Interviewer: How does this 91-residue minibinder sit on its target, the Arabidopsis thaliana protein DOWNSTREAM OF FLC?

Target: VGTPFHIEGSVYCDTCRFGFETIATQYIRGARVRIVCKDRVTLKSELVGVAVTGPDGKYKVAVRGDRQDQQCLAELVHSPLSRCQEADPGRSTATVILTRSNGAASTRHYANAMGFFRDEPLRGCAALRKRYLADGDNRAI

Starting binder: MSKLLRELELKPIVEIKYDPETEEISVRPGVEIISKDGKSKGIIAGKPFVFPYNKNSSEEYLKLQLEDSLRIQLASSKRLKKLVEEELEKQ

Folding the sequences together gives this model.
């Protein structure tokens, strides 16, 4: 197959240090991400791509080659936001699927969002915590 | 422990849904609120992770994507439970 796989994902600033995305999340333009694949048998790692997030905080990386015998991860490298550069260890990597077995016609593969913690929570974060206590409604954050 | 915490049980959950019109699976973290009498009072839900899945997708793709998403979203649900508990303790 000559068409590369396209990995898409996003990088966010966890402005309230909650460990997940919220309505207060700031997506990060200019964050750097790398794609690393590890052979399932030898465990040796190979850097197969690098990317920088665009204005919406999303990145896209093209990777050639079917990698059925490898486990591939997107990894955070760097945030350009000076107040938001501490990688969240629970969100600093994401699995990426780089094999034809995910669909014969598909050239796109999606990775879970990854995030950095803001050094200090935003002032509105206390109010956001209270919104999680809204009784009687099944609402998304 | 606050009065509200004595009257409620908070259960971290992960909801998986498939939308056949968009051909997407969503994996959504949340906390189910259960009253003292065992009735569900609702779910406080987080932002889902959404990925495509259709007839051309493999079982291996589905397994890998779900395993990663479930791990991540369950951790989110547990963090959300803790945040809700902390807010209830202030009352």
């Amino acid at each position: 197959v000559g068409t590369p796989f396209h990995i898409e994902g996003s990088v966010y600033c966890d402005t309230c240090r909650f460990g997940f995305e919220t309505i207060a999340t700031q997506y990060i333009r200019g964050a750097r991400v790398r794609i690393v694949c590890k052979d399932r048998v030898t465990l040796k790692s190979e850097l197969v791509g690098v990317a920088v997030t665009g204005p919406d905080g999303k990145y896209k990386v093209a990777v050639r080659g079917d990698r059925q015998d490898q486990q591939c991860l997107a990894e955070l490298v760097h945030s350009p936001l000076s107040r938001c550069q501490e990688a969240d260890p629970g969100r600093s990597t994401a699995t990426v699927i780089l094999t034809r077995s995910n669909g014969a016609a598909s050239t796109r593969h999606y990775a879970n969002a990854m995030g950095f913690f803001r050094d200090e929570p935003l002032r509105g974060c206390a109010a956001l915590r209270k919104r999680y206590l809204a009784d009687g409604d099944n609402r998304a954050i | 422990m606050s009065k509200l915490l004595r009257e409620l049980e908070l259960k971290p959950i992960v909801e998986i849904k498939y939308d056949p019109e968009t051909e997407e699976i969503s994996v959504r973290p949340g906390v189910e609120i259960i009253s003292k009498d065992g009735k569900s009072k609702g779910i406080i839900a987080g932002k889902p992770f959404v990925f495509p899945y259709n007839k051309n997708s493999s079982e291996e793709y589905l397994k890998l994507q779900l395993e990663d998403s479930l791990r991540i979203q369950l951790a989110s649900s547990k963090r959300l439970k803790k945040l809700v508990e902390e807010e209830l303790e202030k009352q």

Designer: Its second helix runs from target I97 past T95, N112 and F20 to R129 and L133, with a strand and loops alongside. The structures and binding effects, however plausible, are computed rather than measured. Each trial edits the reference, the best binder so far.

Interviewer: What do E60S, R79Y and L83W do to binding?

Designer: They weaken predicted binding. Binder E60 is peripheral, but R79 forms a salt bridge with target D88, and L83 rests against target F18 and F20. Larger rings may fit poorly there, though the variant has no reliable placement to confirm it.

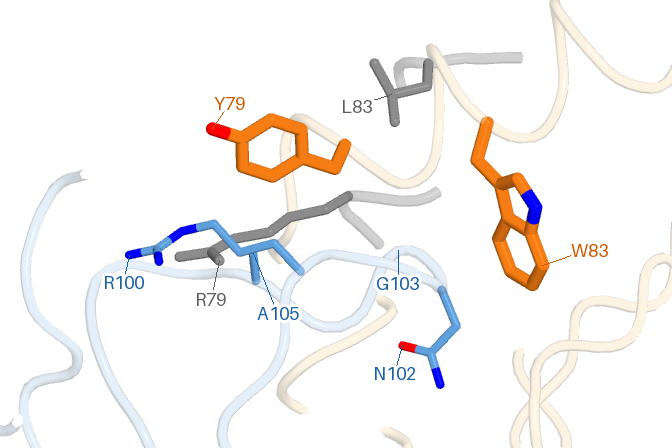
R79Y and L83W near target R100, N102, G103 and A105, with the old binder overlaid on the new pose, old side chains gray, new ones orange and target residues blue. These views use one predicted model apiece and draw its polar contacts as dashes; the text counts only contacts that most of the models share.

Interviewer: Verdict on P52V, D68T and E87I?

Designer: Strongly detrimental, as modelled. Originally, the proline contacts target Y110, the aspartate hydrogen-bonds to target T95 and N112, and the glutamate lies against target K130 and L133. Losing those hydrogen bonds could matter, but the new pose is uncertain and no edit is isolated.

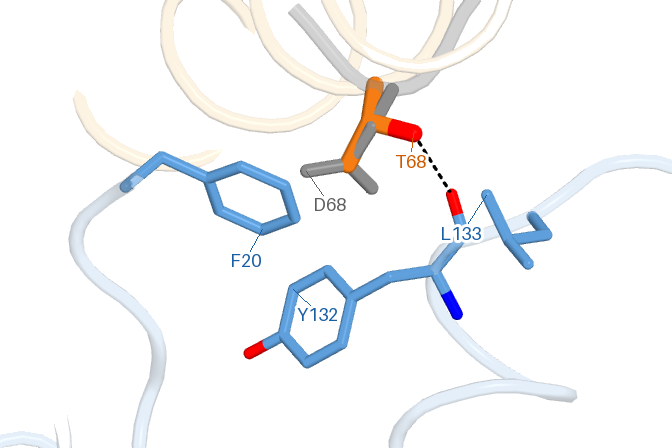
D68T near target F20, Y132 and L133, with the old binder overlaid on the new pose.

Interviewer: Do P52N, N56V and R79Q reduce binding?

Designer: Yes, predicted binding falls. Binder N56 only grazes the target, whereas P52 meets target Y110, and neutral glutamine cannot reproduce the salt bridge to target D88. Without a dependable pose, the cause stays open.

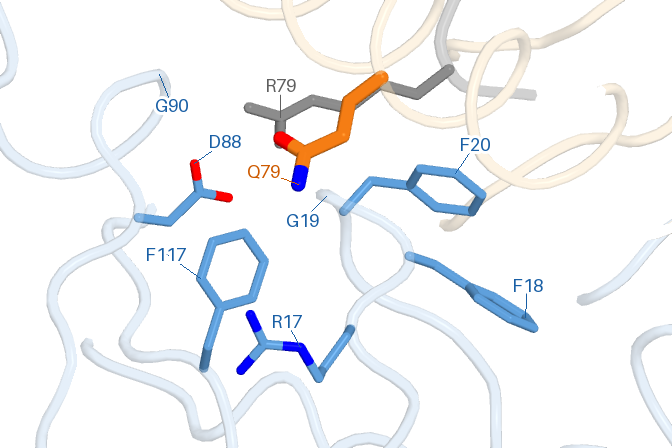
R79Q with target F18, G19, F20 and D88.

Interviewer: What does S58L do?

Designer: Nothing notable; predicted binding holds steady. Serine's hydrogen bonds to target S101 give way to leucine packing against target G103, so they appear dispensable. The starting design remains the reference.

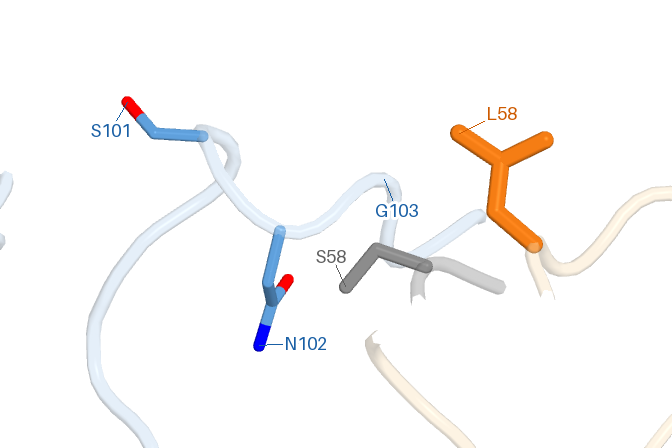
S58L with target S101, N102 and G103.

Interviewer: Verdict on K90D?

Designer: Beneficial in the prediction, and it enters the reference. The lysine sits near target R129, positive against positive. Aspartate makes no persistent contact, but binder E87 gains a salt bridge to that arginine. Relieved repulsion is the likely explanation.

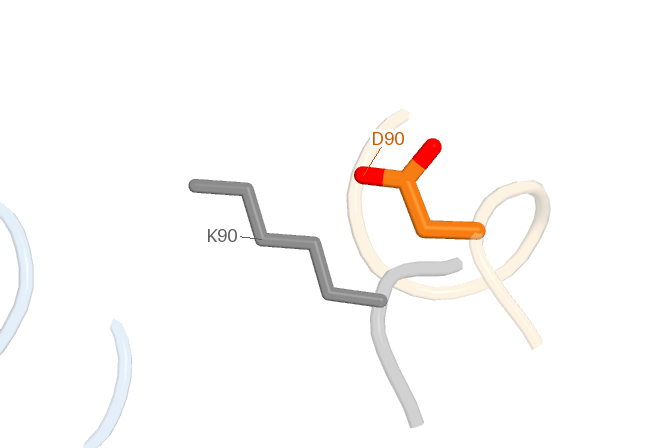
K90D, with the old binder overlaid on the new pose.

Interviewer: Do E15A, I33Y and Q65I reduce binding?

Designer: No, modelled binding holds, and the reference stays. The pose shifts, and the tyrosine hydrogen-bonds to target N138 and the D137 backbone. Binder position 65 loses its packing against target I97, while position 15 remains unengaged. Gains and losses may cancel.

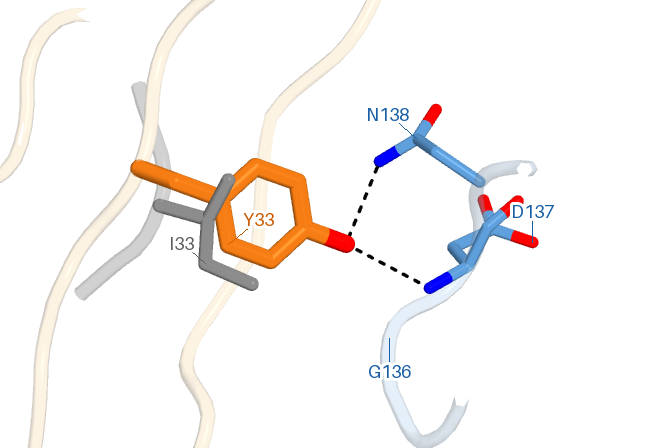
I33Y with target G136, D137 and N138.

Interviewer: What do M1V, N56T and R79S do?

Designer: They weaken computed binding. Binder positions 1 and 56 make little or no contact either way. Short, neutral serine loses arginine's packing against target G19 and bridge to D88, making it the main suspect, though unproven.

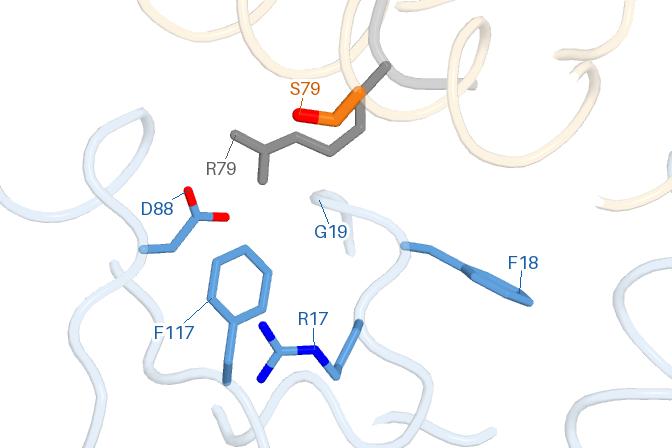
R79S with target F18, G19 and D88.

Interviewer: Verdict on G42K, F49N and Q73N?

Designer: Predicted to be beneficial, so all three carry forward. Binder position 42 still just brushes target G136 and D137. Position 49 keeps target N112 but releases Y110 and A111, and position 73 keeps only its hydrogen bond to target R91. Elsewhere, binder P29 and A45 settle against target F20, and binder I43 against target L133. That hydrophobic packing may explain the gain, which comes despite binder R79 losing its salt bridge.

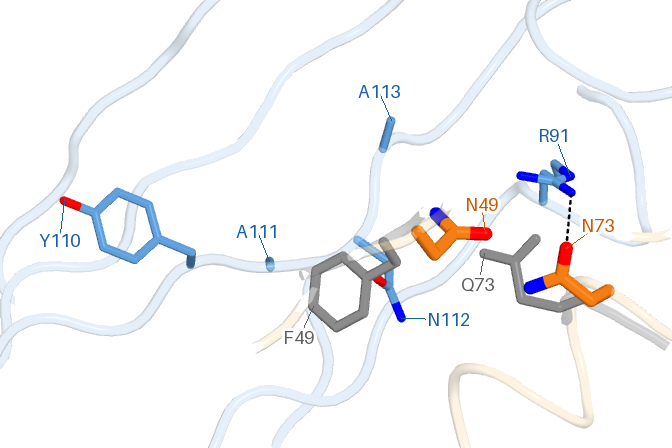
F49N and Q73N with target R91, Y110, A111 and N112.

Interviewer: Does G46W reduce binding?

Designer: Yes, it is predicted to. The loop glycine makes little contact, while tryptophan reaches target I23, R131, Y132 and R139. However, binder A45 leaves target Y132, and binder K47 loses its backbone hydrogen bond with target E21. The bulk seems to displace useful neighbours.

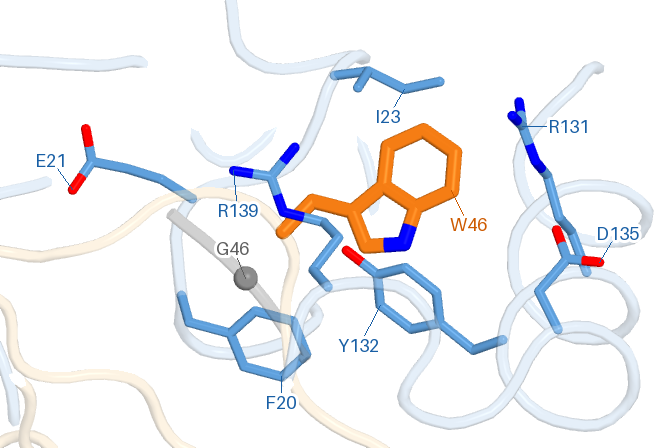
G46W with target I23, R131, Y132 and R139.

Interviewer: What does D90K do?

Designer: It greatly weakens predicted binding. In the current reference, binder D90 forms a salt bridge with target R129. Lysine puts like charges together again, the pose shifts, and contacts with target F20 and L133 are lost. Both directions of this swap suggest that charge matters here.

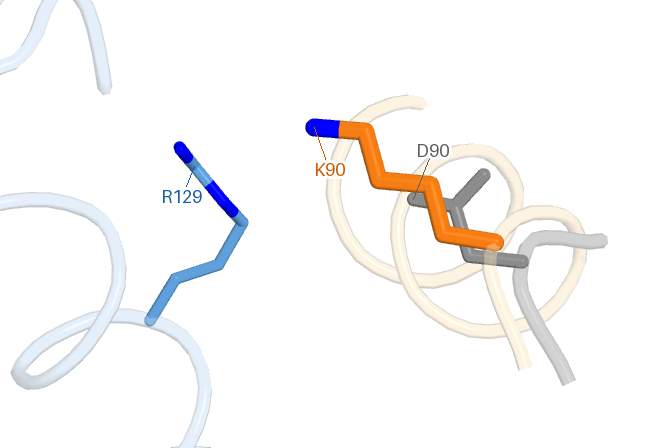
D90K with target R129.

Interviewer: Verdict on K42W?

Designer: Heavily detrimental, as computed. Tryptophan presses against target D135 and G136, in a loop the lysine only skims. The binder moves, and its P29, A45 and I43 lose their packing against target F20 and L133, apparently a poor trade.

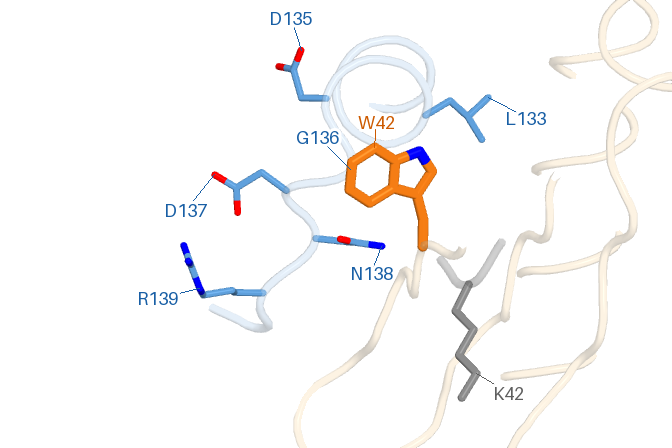
K42W with target L133, D135 and G136.

Interviewer: Do A45L, Q65M and D68E reduce binding?

Designer: Yes, expected binding drops. Glutamate preserves aspartate's hydrogen bonds to target T95 and N112. Leucine trades alanine's packing against target F20 and Y132 for a backbone bond to N138, and methionine loosens contact with target I97. Lost packing seems the likelier cause, though the edits aren't separated.

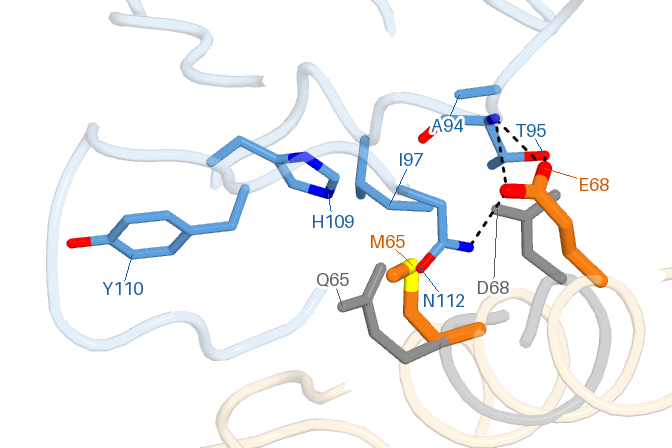
D68E and Q65M with target T95, I97 and N112.

Interviewer: What does L83R do?

Designer: It sharply weakens modelled binding. Leucine offers target F18 a nonpolar partner. Arginine still reaches that ring and hydrogen-bonds to the target backbone, but brings positive charge beside target R17, and the pose moves. Repulsion plausibly outweighs the new bonds.

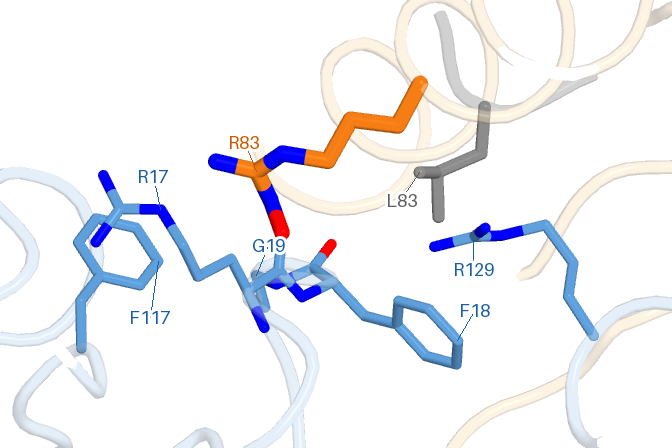
L83R with target R17, F18 and R129.

Interviewer: Verdict on V50S and K82E?

Designer: Highly beneficial in the prediction, and both join the reference. Neither position holds a target contact before or after, so direct contacts don't explain it. Elsewhere, binder K41 gains a salt bridge to target D135, I44 a backbone bond with target N138, and L88 packing against target L133. The effect may be indirect, and neither edit can be credited alone.

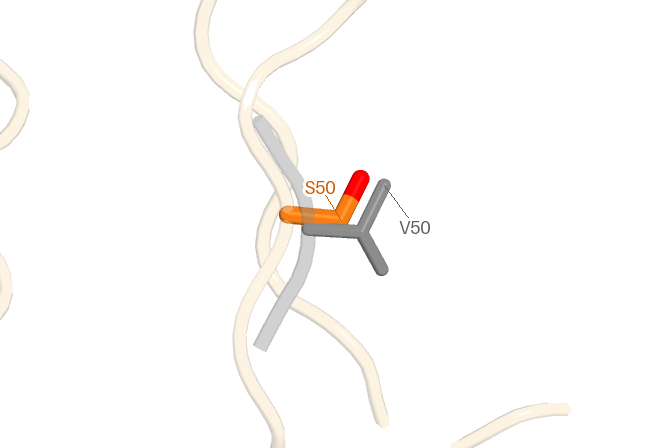
V50S on the binder.

Interviewer: Does A45F reduce binding?

Designer: Yes, predicted binding falls steeply. Alanine tucks against target F20 and Y132, whereas phenylalanine scarcely reaches target Y132 and D137 in a shifted pose. As with leucine earlier, the space appears too tight for a larger side chain.

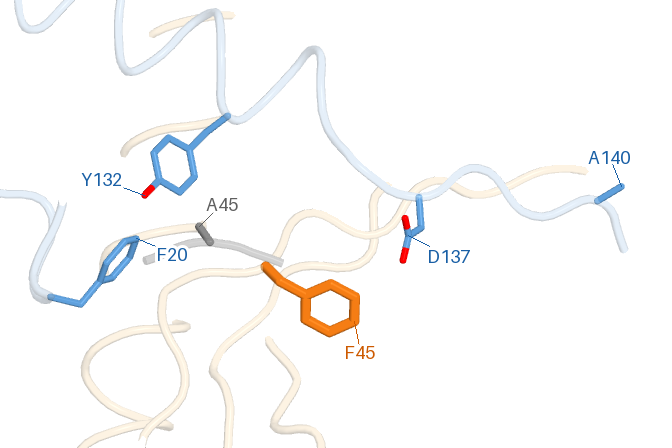
A45F with target F20, Y132 and D137.

Interviewer: What does L88W do?

Designer: It makes computed binding much weaker. Leucine lies against target L133, but tryptophan finds no lasting partner, and binder E15 loses its salt bridge to target R139. The broad, rigid ring probably cannot match leucine's fit.

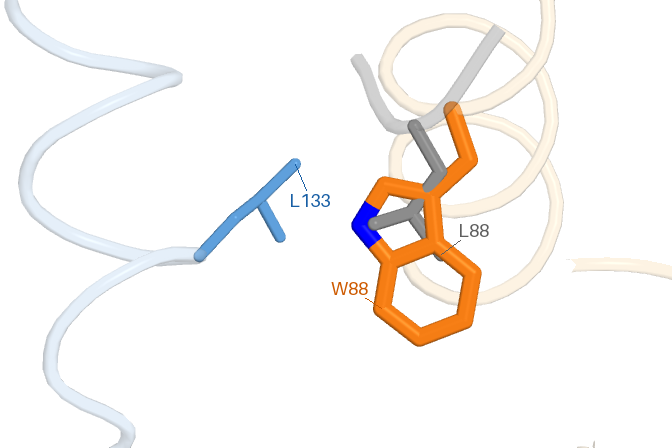
L88W with target L133.

Interviewer: Which design is best overall?

Designer: The one carrying G42K, F49N, V50S, Q73N, K82E and K90D. It is predicted to bind far better than the start, with a confidently modelled interface.

Final binder: MSKLLRELELKPIVEIKYDPETEEISVRPGVEIISKDGKSKKIIAGKPNSFPYNKNSSEEYLKLQLEDSLRINLASSKRLKELVEEELEDQ

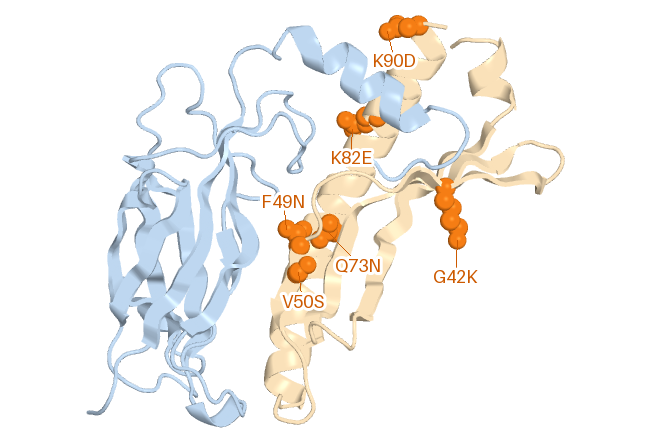
The final complex, with the target pale blue, the binder pale orange and side chains that differ from the start as orange spheres.

Interviewer: So what does this target want from a binder?

Designer: The predictions favor moderately sized nonpolar side chains against target F18, F20, Y132 and L133, supplied by binder L80, L83, V84 and L88, with P29, I43 and a small A45 alongside. Earlier in the helix, binder Y61, L64 and Q65 cover target I97, and a carboxylate at binder 68 hydrogen-bonds to target T95 and N112. They also favor acids at binder 86, 87 and 90 facing target R129, and keeping binder S50 and E82 together.

They disfavor positive charge at binder 83 or 90 and bulky aromatics at 42, 45, 46 or 88. Binder R79 is worth keeping, though its replacements all come with other edits. Added contacts seem a poor bargain when they pull the binder off target F20, Y132 and L133.